# Tuning a minibinder against a Ruminococcus phage tail protein

The starting design is a 68-residue helical minibinder that lies against strands and loops of a phage tail protein from Ruminococcus. All structures and binding effects described here are inferred by computation, not observed in experiments.

Target sequence: MTIQGLSFISKILSENEIPYSFGEWSGEIGYPYFVGDYTETEPLYEYAETEDTFMLTGTSRVSDAVLDLEKYKAKIRQLFPPEGLTECFPDGCAIAVMYSDSSYIPTGTDDLRRIQINLKIKEWRVK

Starting binder: NKLIDKIIMILDMYEIFKLDFNYEKHFDWLYKNFVEEEEDEEEKKILKKLIKKLKKKAKKLQKKKLSQ

In silico complex, binder last:
Amino acid sequence: MTIQGLSFISKILSENEIPYSFGEWSGEIGYPYFVGDYTETEPLYEYAETEDTFMLTGTSRVSDAVLDLEKYKAKIRQLFPPEGLTECFPDGCAIAVMYSDSSYIPTGTDDLRRIQINLKIKEWRVK
Amino acid sequence: NKLIDKIIMILDMYEIFKLDFNYEKHFDWLYKNFVEEEEDEEEKKILKKLIKKLKKKAKKLQKKKLSQ
Repeated sequence: MTIQGLSFISKILSENEIPYSFGEWSGEIGYPYFVGDYTETEPLYEYAETEDTFMLTGTSRVSDAVLDLEKYKAKIRQLFPPEGLTECFPDGCAIAVMYSDSSYIPTGTDDLRRIQINLKIKEWRVK
Repeated sequence: NKLIDKIIMILDMYEIFKLDFNYEKHFDWLYKNFVEEEEDEEEKKILKKLIKKLKKKAKKLQKKKLSQ
């Protein structure tokens, strides 16, 4: 995944007031917060798009943590719908960001809830 | 080879771009980057015809979505 792609996702999340950091949480202590990371998948062919999974992992610790996380999940799905949010850049790059799926992750404690939201990322470079 | 790779990329982007409400802007970008910058006149003709055809298909699709 390119720096331009990471910046695009960060910009969309920031503009929509989603508490987000890449790699590790760096904001004020509080809940909920989302951490971004990605895994690369094998490209379809040498000069084609890259196809990555971008993982948004949300953590919350309150009596209504599931409702809180579901509210942000719905907002993220609205921003990055399954049909995709697309953007074309002046330098000859393009990106598509598509909601894929989500699942709750065990935390080891009852009051701490964590959701992993998976986005499918396609990037093309014409030049 | 080079032309084939360009065609595959355009078709791949078409499948997603056709769903975006900004599709016209995205197809203008495709034309700029694949047609205007293409030096080979024969390849330029082929890519131009392809992108124009796909833009028409996307326009029909978007028009149909609006009427629902």

On binder helix 1, Met9, Asp12, Met13 and Ile16 gather around target Trp124, while Phe17 rests on target Thr86 and Cys88. On helix 2, His26 meets that same pair, and Trp29 lies between target Cys88 and Val126. Each mutant is made from, and compared with, the best design so far, called the incumbent.

## 1. M9W

Benchmarked against the incumbent, M9W ranks far lower for predicted binding. Binder Met9 nestles against target Trp124, Arg125 and Val126, whereas the mutant has no reliable pose. A rigid indole may be too bulky for a space that suits flexible methionine.

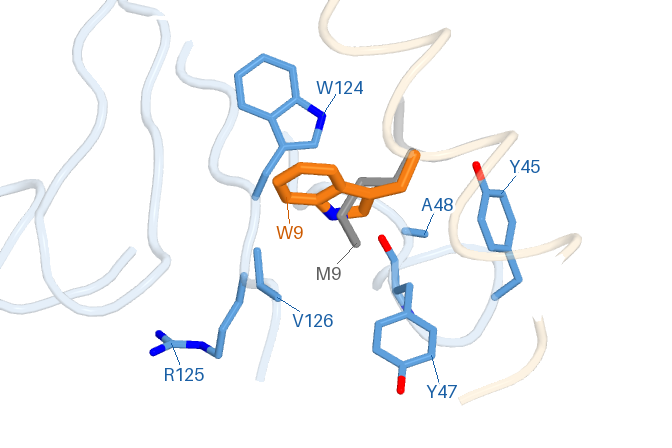
M9W near target Trp124, Arg125 and Val126, with the old side chain gray, the new one orange and target residues blue. Only one of the repeated predictions is pictured each time, with dashes for its possible hydrogen bonds; only those that persist from model to model count as bonds in the text.

## 2. L19M/W29T

Incorporating L19M/W29T is expected to reduce affinity sharply. Binder Leu19 originally touches target Glu83, while Trp29 covers a broad patch and hydrogen-bonds to the target's Phe89 backbone. The mutant cannot be placed confidently. Losing the large ring is the likelier cause, although the replacements are not separated.

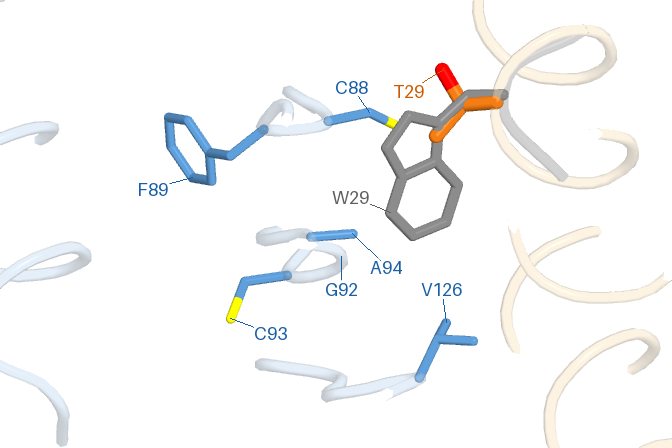
W29T overlaid on the earlier pose, near target Cys88, Phe89 and Val126.

## 3. M13L

M13L probably impairs binding, according to the prediction. Leucine on helix 1 still touches target Trp124, but binder Asp12 loses its bonds to target Lys122 and Trp124, and binder Phe17 leaves target Thr86. A branched side chain may seat the helix differently.

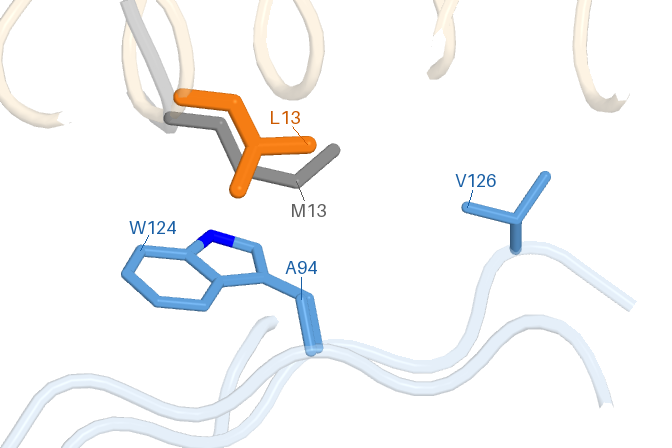
M13L beside target Ala94, Trp124 and Val126.

## 4. M9E

Against the incumbent, M9E ranks far lower for computed binding. Methionine's packing around target Trp124 gives way to an uncertain pose. Glutamate is similar in length, so the likely problem is burying a charge against largely nonpolar surface.

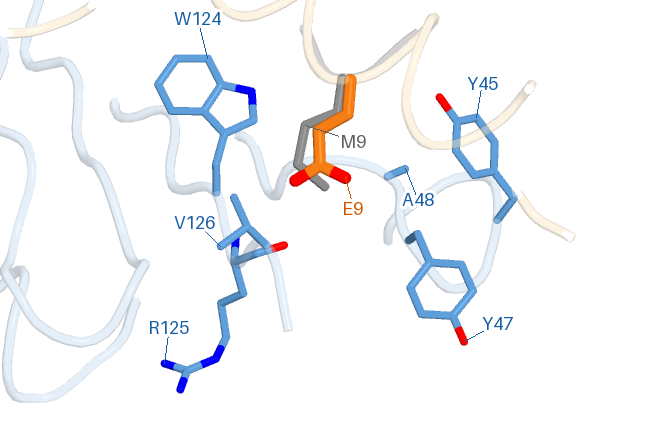
M9E beside target Tyr47, Trp124, Arg125 and Val126.

## 5. D12I

Incorporating D12I is predicted to reduce affinity. Binder Asp12 forms a salt bridge with target Lys122 and a hydrogen bond to target Trp124; isoleucine keeps only packing against Trp124. A polar residue seems preferable here, despite the like charge of nearby target Glu49.

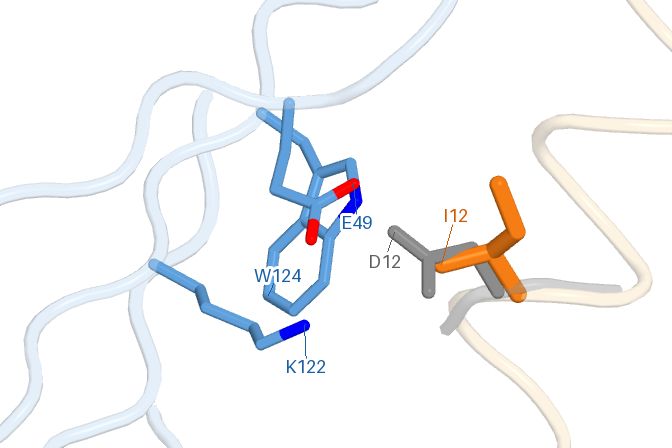
D12I among target Glu49, Lys122 and Trp124.

## 6. F17V

F17V probably weakens modelled binding severely. Binder Phe17 reaches from helix 1 to target Thr86 and Cys88, and no dependable pose emerges without it. Valine is also hydrophobic, but presumably too short to span the gap.

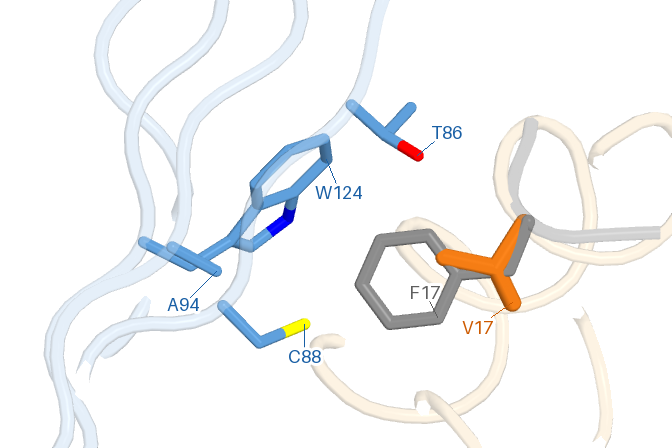
F17V facing target Thr86, Cys88, Ala94 and Trp124.

## 7. D12M/K25H

Compared with the incumbent, D12M/K25H ranks much lower for predicted binding. Methionine removes the carboxylate that pairs with target Lys122, and histidine replaces a helix 2 lysine that grazes target Glu87. The binder's placement becomes uncertain, and either replacement could contribute.

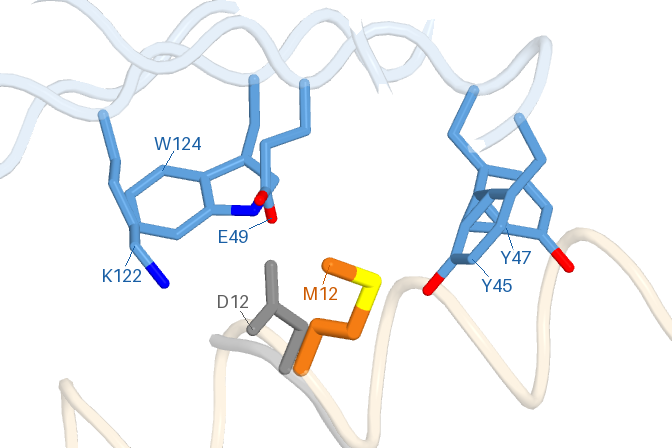
D12M near target Glu49, Lys122 and Trp124.

## 8. W29R

Incorporating W29R is expected to cut affinity drastically. Binder Trp29 spreads over target Cys88, Gly92, Cys93, Ala94 and Val126; with arginine, no convincing pose remains. Arginine can donate hydrogen bonds too, which suggests that the broad nonpolar face is what matters.

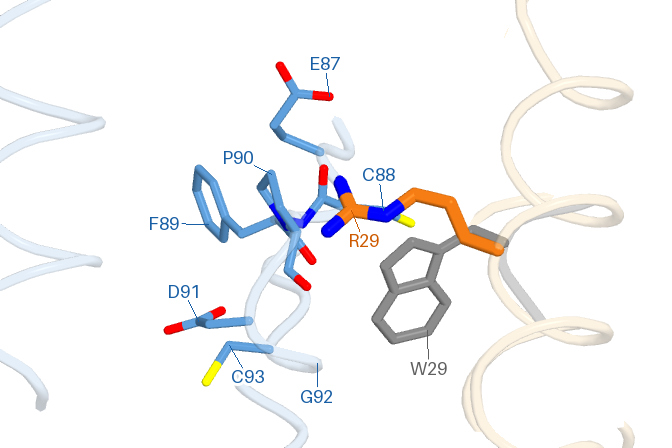
W29R overlaid on the earlier pose, along target Glu87 through Cys93.

## 9. E37M

E37M probably makes little difference to computed binding, and the incumbent stays. The helix 2 salt bridge to target Lys127 dwindles to a glancing contact, while binder Met9 gains target Tyr47. Water competes for exposed charges, so this bridge may be worth little.

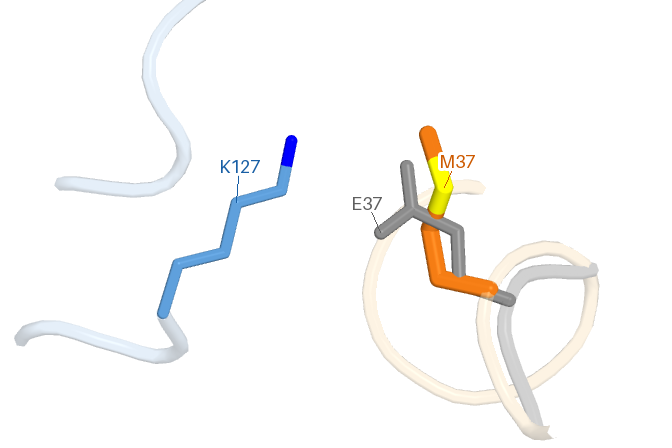
E37M beside target Lys127.

## 10. M13I

Benchmarked against the incumbent, M13I ranks lower for predicted binding. Contact with target Trp124 survives, but binder Asp12 and Leu19 disengage from target Lys122 and Glu83, respectively. As with leucine, branching seems to fit less well than methionine's slender chain.

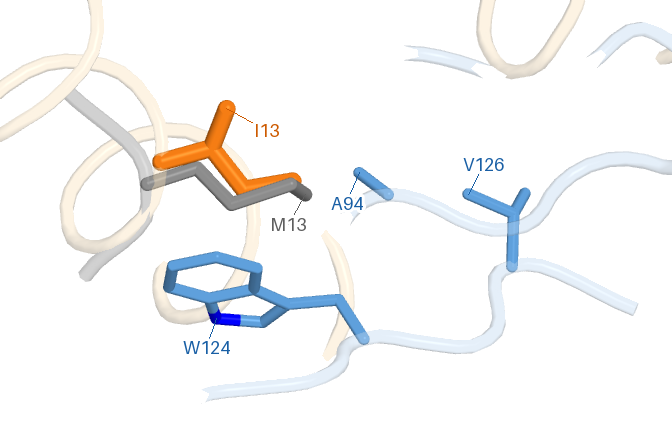
M13I beside target Ala94, Trp124 and Val126.

## 11. H26G

Incorporating H26G is predicted to leave affinity about the same, and it is not kept. Glycine gives up histidine's hydrogen bond to target Thr86 and only brushes target Cys88. Meanwhile, helix 1 gains target Tyr45 and Tyr47 but loses Ala96. Histidine may contribute little, or the shifts may compensate.

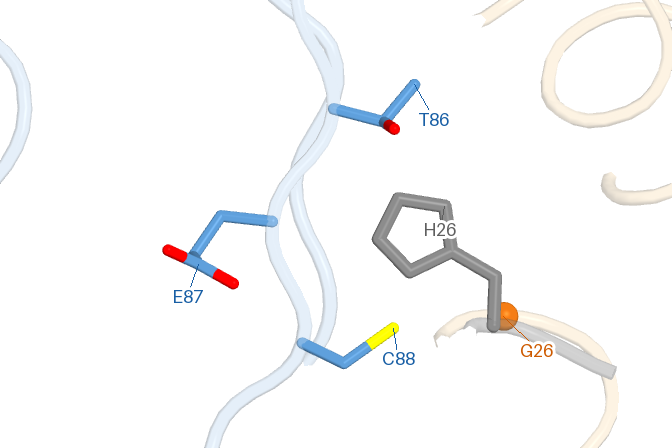
H26G opposite target Thr86, Glu87 and Cys88.

## 12. H26F

H26F probably improves binding, by prediction, and becomes the incumbent. Phenylalanine drops the contact with target Thr86 but still rests on Cys88, whose sulfur plausibly suits a nonpolar ring. Binder Phe17 now reaches target Ala94, and binder Lys6 and Met9 reach target Tyr47. The gain comes even though binder Asp12 loses its bridge to target Lys122 and its packing on Trp124, and binder Ile16 leaves target Ala96.

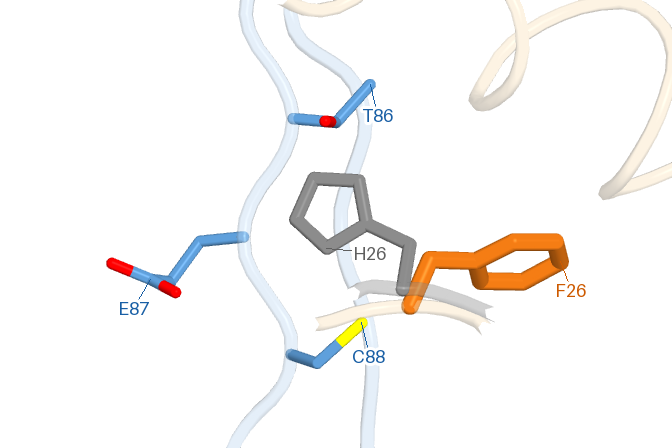
H26F opposite target Thr86, Glu87 and Cys88.

## 13. F26D/N33I

Against the new incumbent, F26D/N33I ranks lower for modelled binding. On helix 2, Asp26 only skims the target Cys88 that phenylalanine covered, while Ile33 keeps target Val126 and adds Gly92. Binder Phe17 and Trp29 lose target Ala94 and Val126, respectively, suggesting a net loss of nonpolar packing.

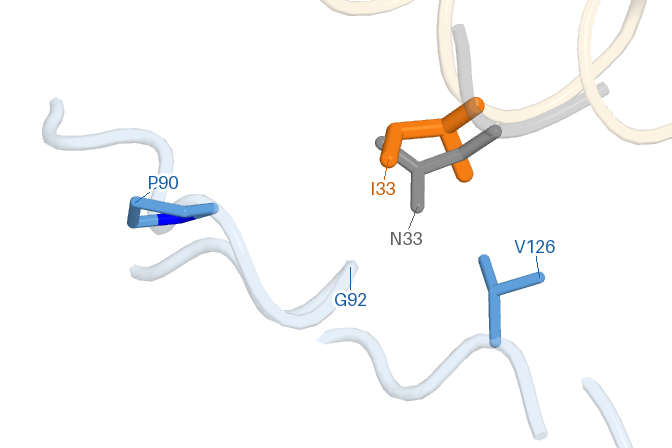
N33I near target Pro90, Gly92 and Val126.

## 14. F26D/I51V

Incorporating F26D/I51V is expected to reduce affinity greatly. Binder Asp26 hardly reaches target Thr86 and Cys88, and binder Lys6 and Phe17 lose target Tyr47 and Ala94. Position 51, on helix 3, makes no lasting target contact with either side chain, so suspicion falls on the aspartate.

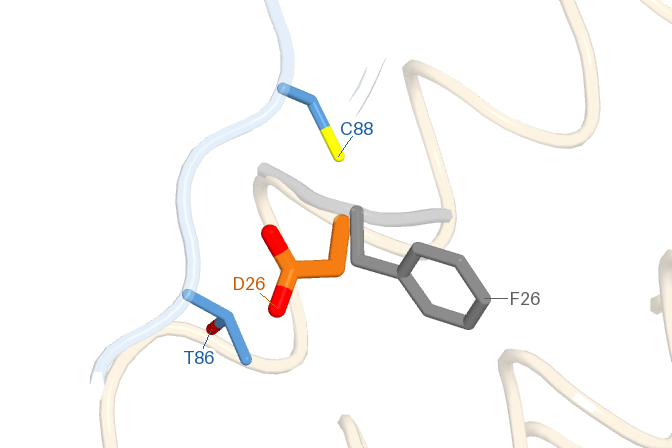
F26D facing target Thr86 and Cys88.

## 15. F26D

F26D alone probably impairs computed binding severely. Packing on target Cys88 fades, binder Phe17 leaves target Ala94, and binder Lys25 loses a salt bridge to target Glu87. Binder Asp12 regains target Lys122, without rescuing the result. A short acid seems ill suited beside the target's cysteine and glutamate. The milder loss in mutant 13 hints that N33I partly compensates.

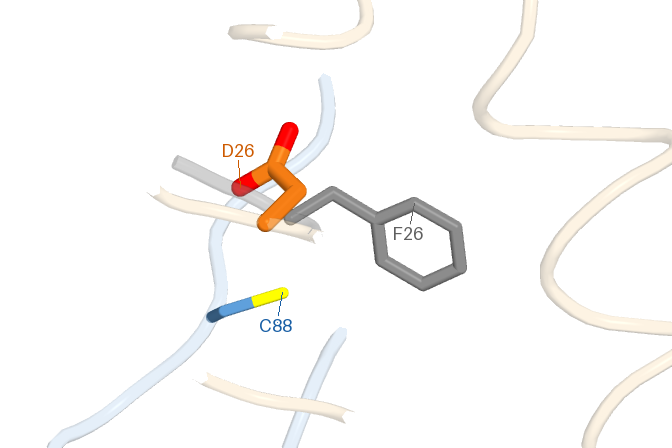
F26D beside target Cys88.

## 16. D5F

Compared with the incumbent, D5F ranks about equally for predicted binding and is not carried forward. Binder Asp5, on helix 1, touches target Tyr47, and phenylalanine adds target Tyr45. The contacts do not explain why the extra packing brings no benefit.

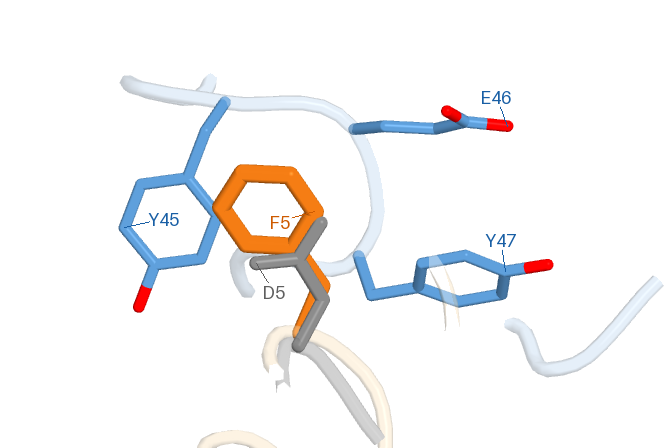
D5F near target Tyr45, Glu46 and Tyr47.

## 17. F26D/L66K

Incorporating F26D/L66K is predicted to lower affinity steeply. Position 66, on helix 3, has no persistent target contact before or after. Binder Asp26 again scarcely meets target Cys88, and binder Lys6 and Phe17 lose target Tyr47 and Ala94, although the bridge to target Lys122 returns. F26D alone could account for this loss.

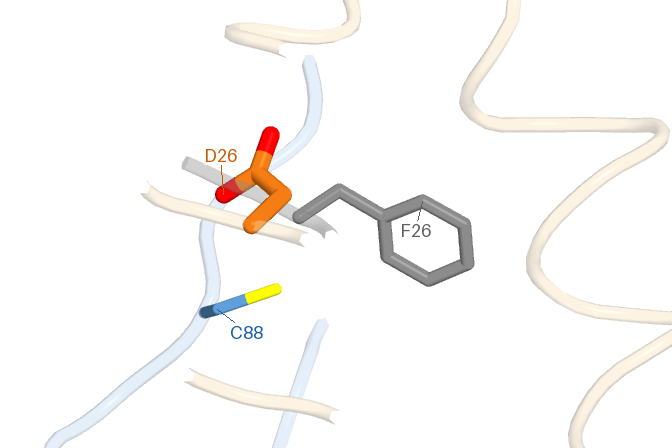
F26D next to target Cys88.

## 18. I8K/K55Y

I8K/K55Y probably improves modelled binding greatly, and the pair joins H26F in the incumbent. On helix 1, Ile8 has no stable target contact, and lysine just grazes target Tyr45. Position 55, on helix 3, has none in either form. Elsewhere, binder Asp5 gains target Tyr45, and binder Glu37 regains its bridge to target Lys127. These modest changes do not readily explain so large a gain, and neither replacement can be credited alone.

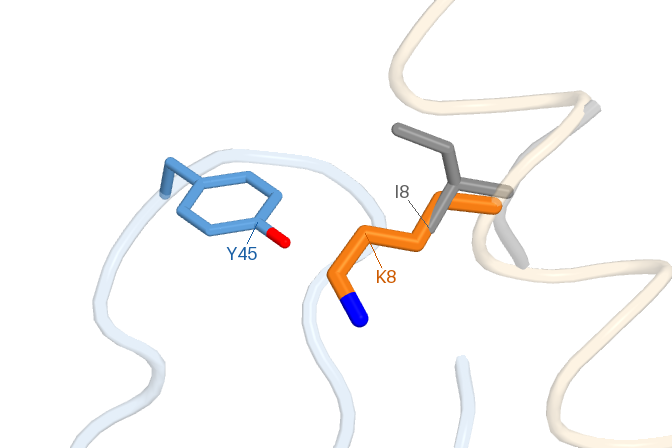
I8K beside target Tyr45.

## 19. M13P/K25H

Benchmarked against the incumbent, M13P/K25H ranks far lower for predicted binding. Binder Met13 leans on target Trp124 and binder Lys25 pairs with target Glu87, but the mutant has no trustworthy pose. Proline may distort helix 1, and mostly neutral histidine is a poor salt-bridge partner; both could matter.

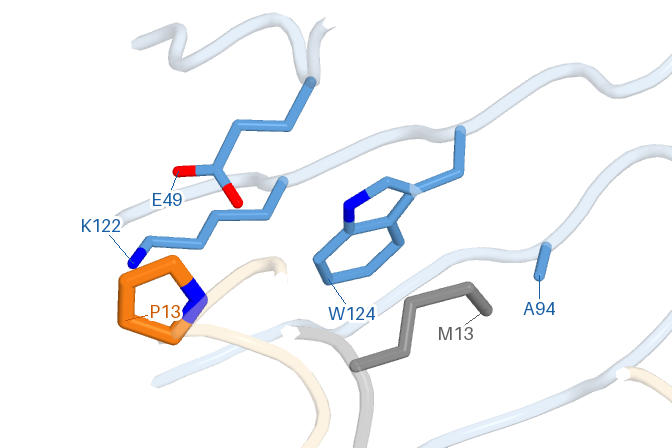
M13P overlaid on the earlier pose, near target Ala94, Lys122 and Trp124.

## What this target wants from a binder

The best design overall is I8K/H26F/K55Y, predicted to bind far better than the start, with a confidently modelled interface.

Final binder: NKLIDKIKMILDMYEIFKLDFNYEKFFDWLYKNFVEEEEDEEEKKILKKLIKKLYKKAKKLQKKKLSQ

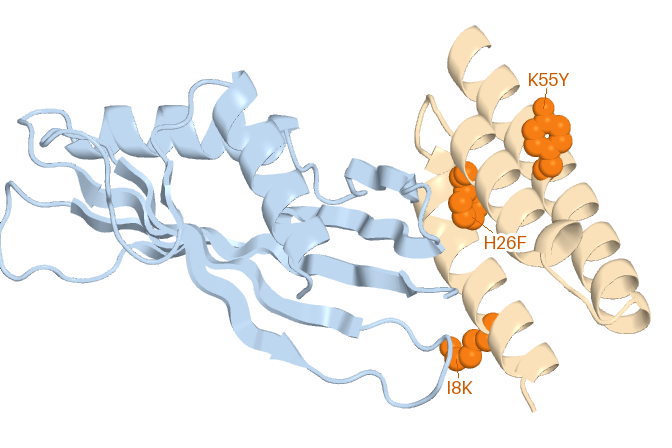
The final complex, with the target pale blue, the binder pale orange and side chains that differ from the start as orange spheres.

The predictions favor nonpolar coverage of target Cys88, Ala94, Trp124 and Val126. On the binder, that means flexible methionines at 9 and 13, phenylalanines at 17 and 26, and tryptophan at 29, which also hydrogen-bonds to the target backbone. They also favor Lys8 and Tyr55 together, for unclear reasons.

Around this core, binder Lys2, Lys25 and Glu37 pair with target Glu46, Glu87 and Lys127, and binder Asp20 hydrogen-bonds to target Thr86. Binder positions 5 and 37 tolerate the nonpolar replacements tried. Aspartate fares better than isoleucine at 12, although the final design lacks its salt bridge.

The predictions argue against bulk or negative charge at binder position 9, branching at 13, a small side chain at 17, an acid at 26 and loss of the indole at 29.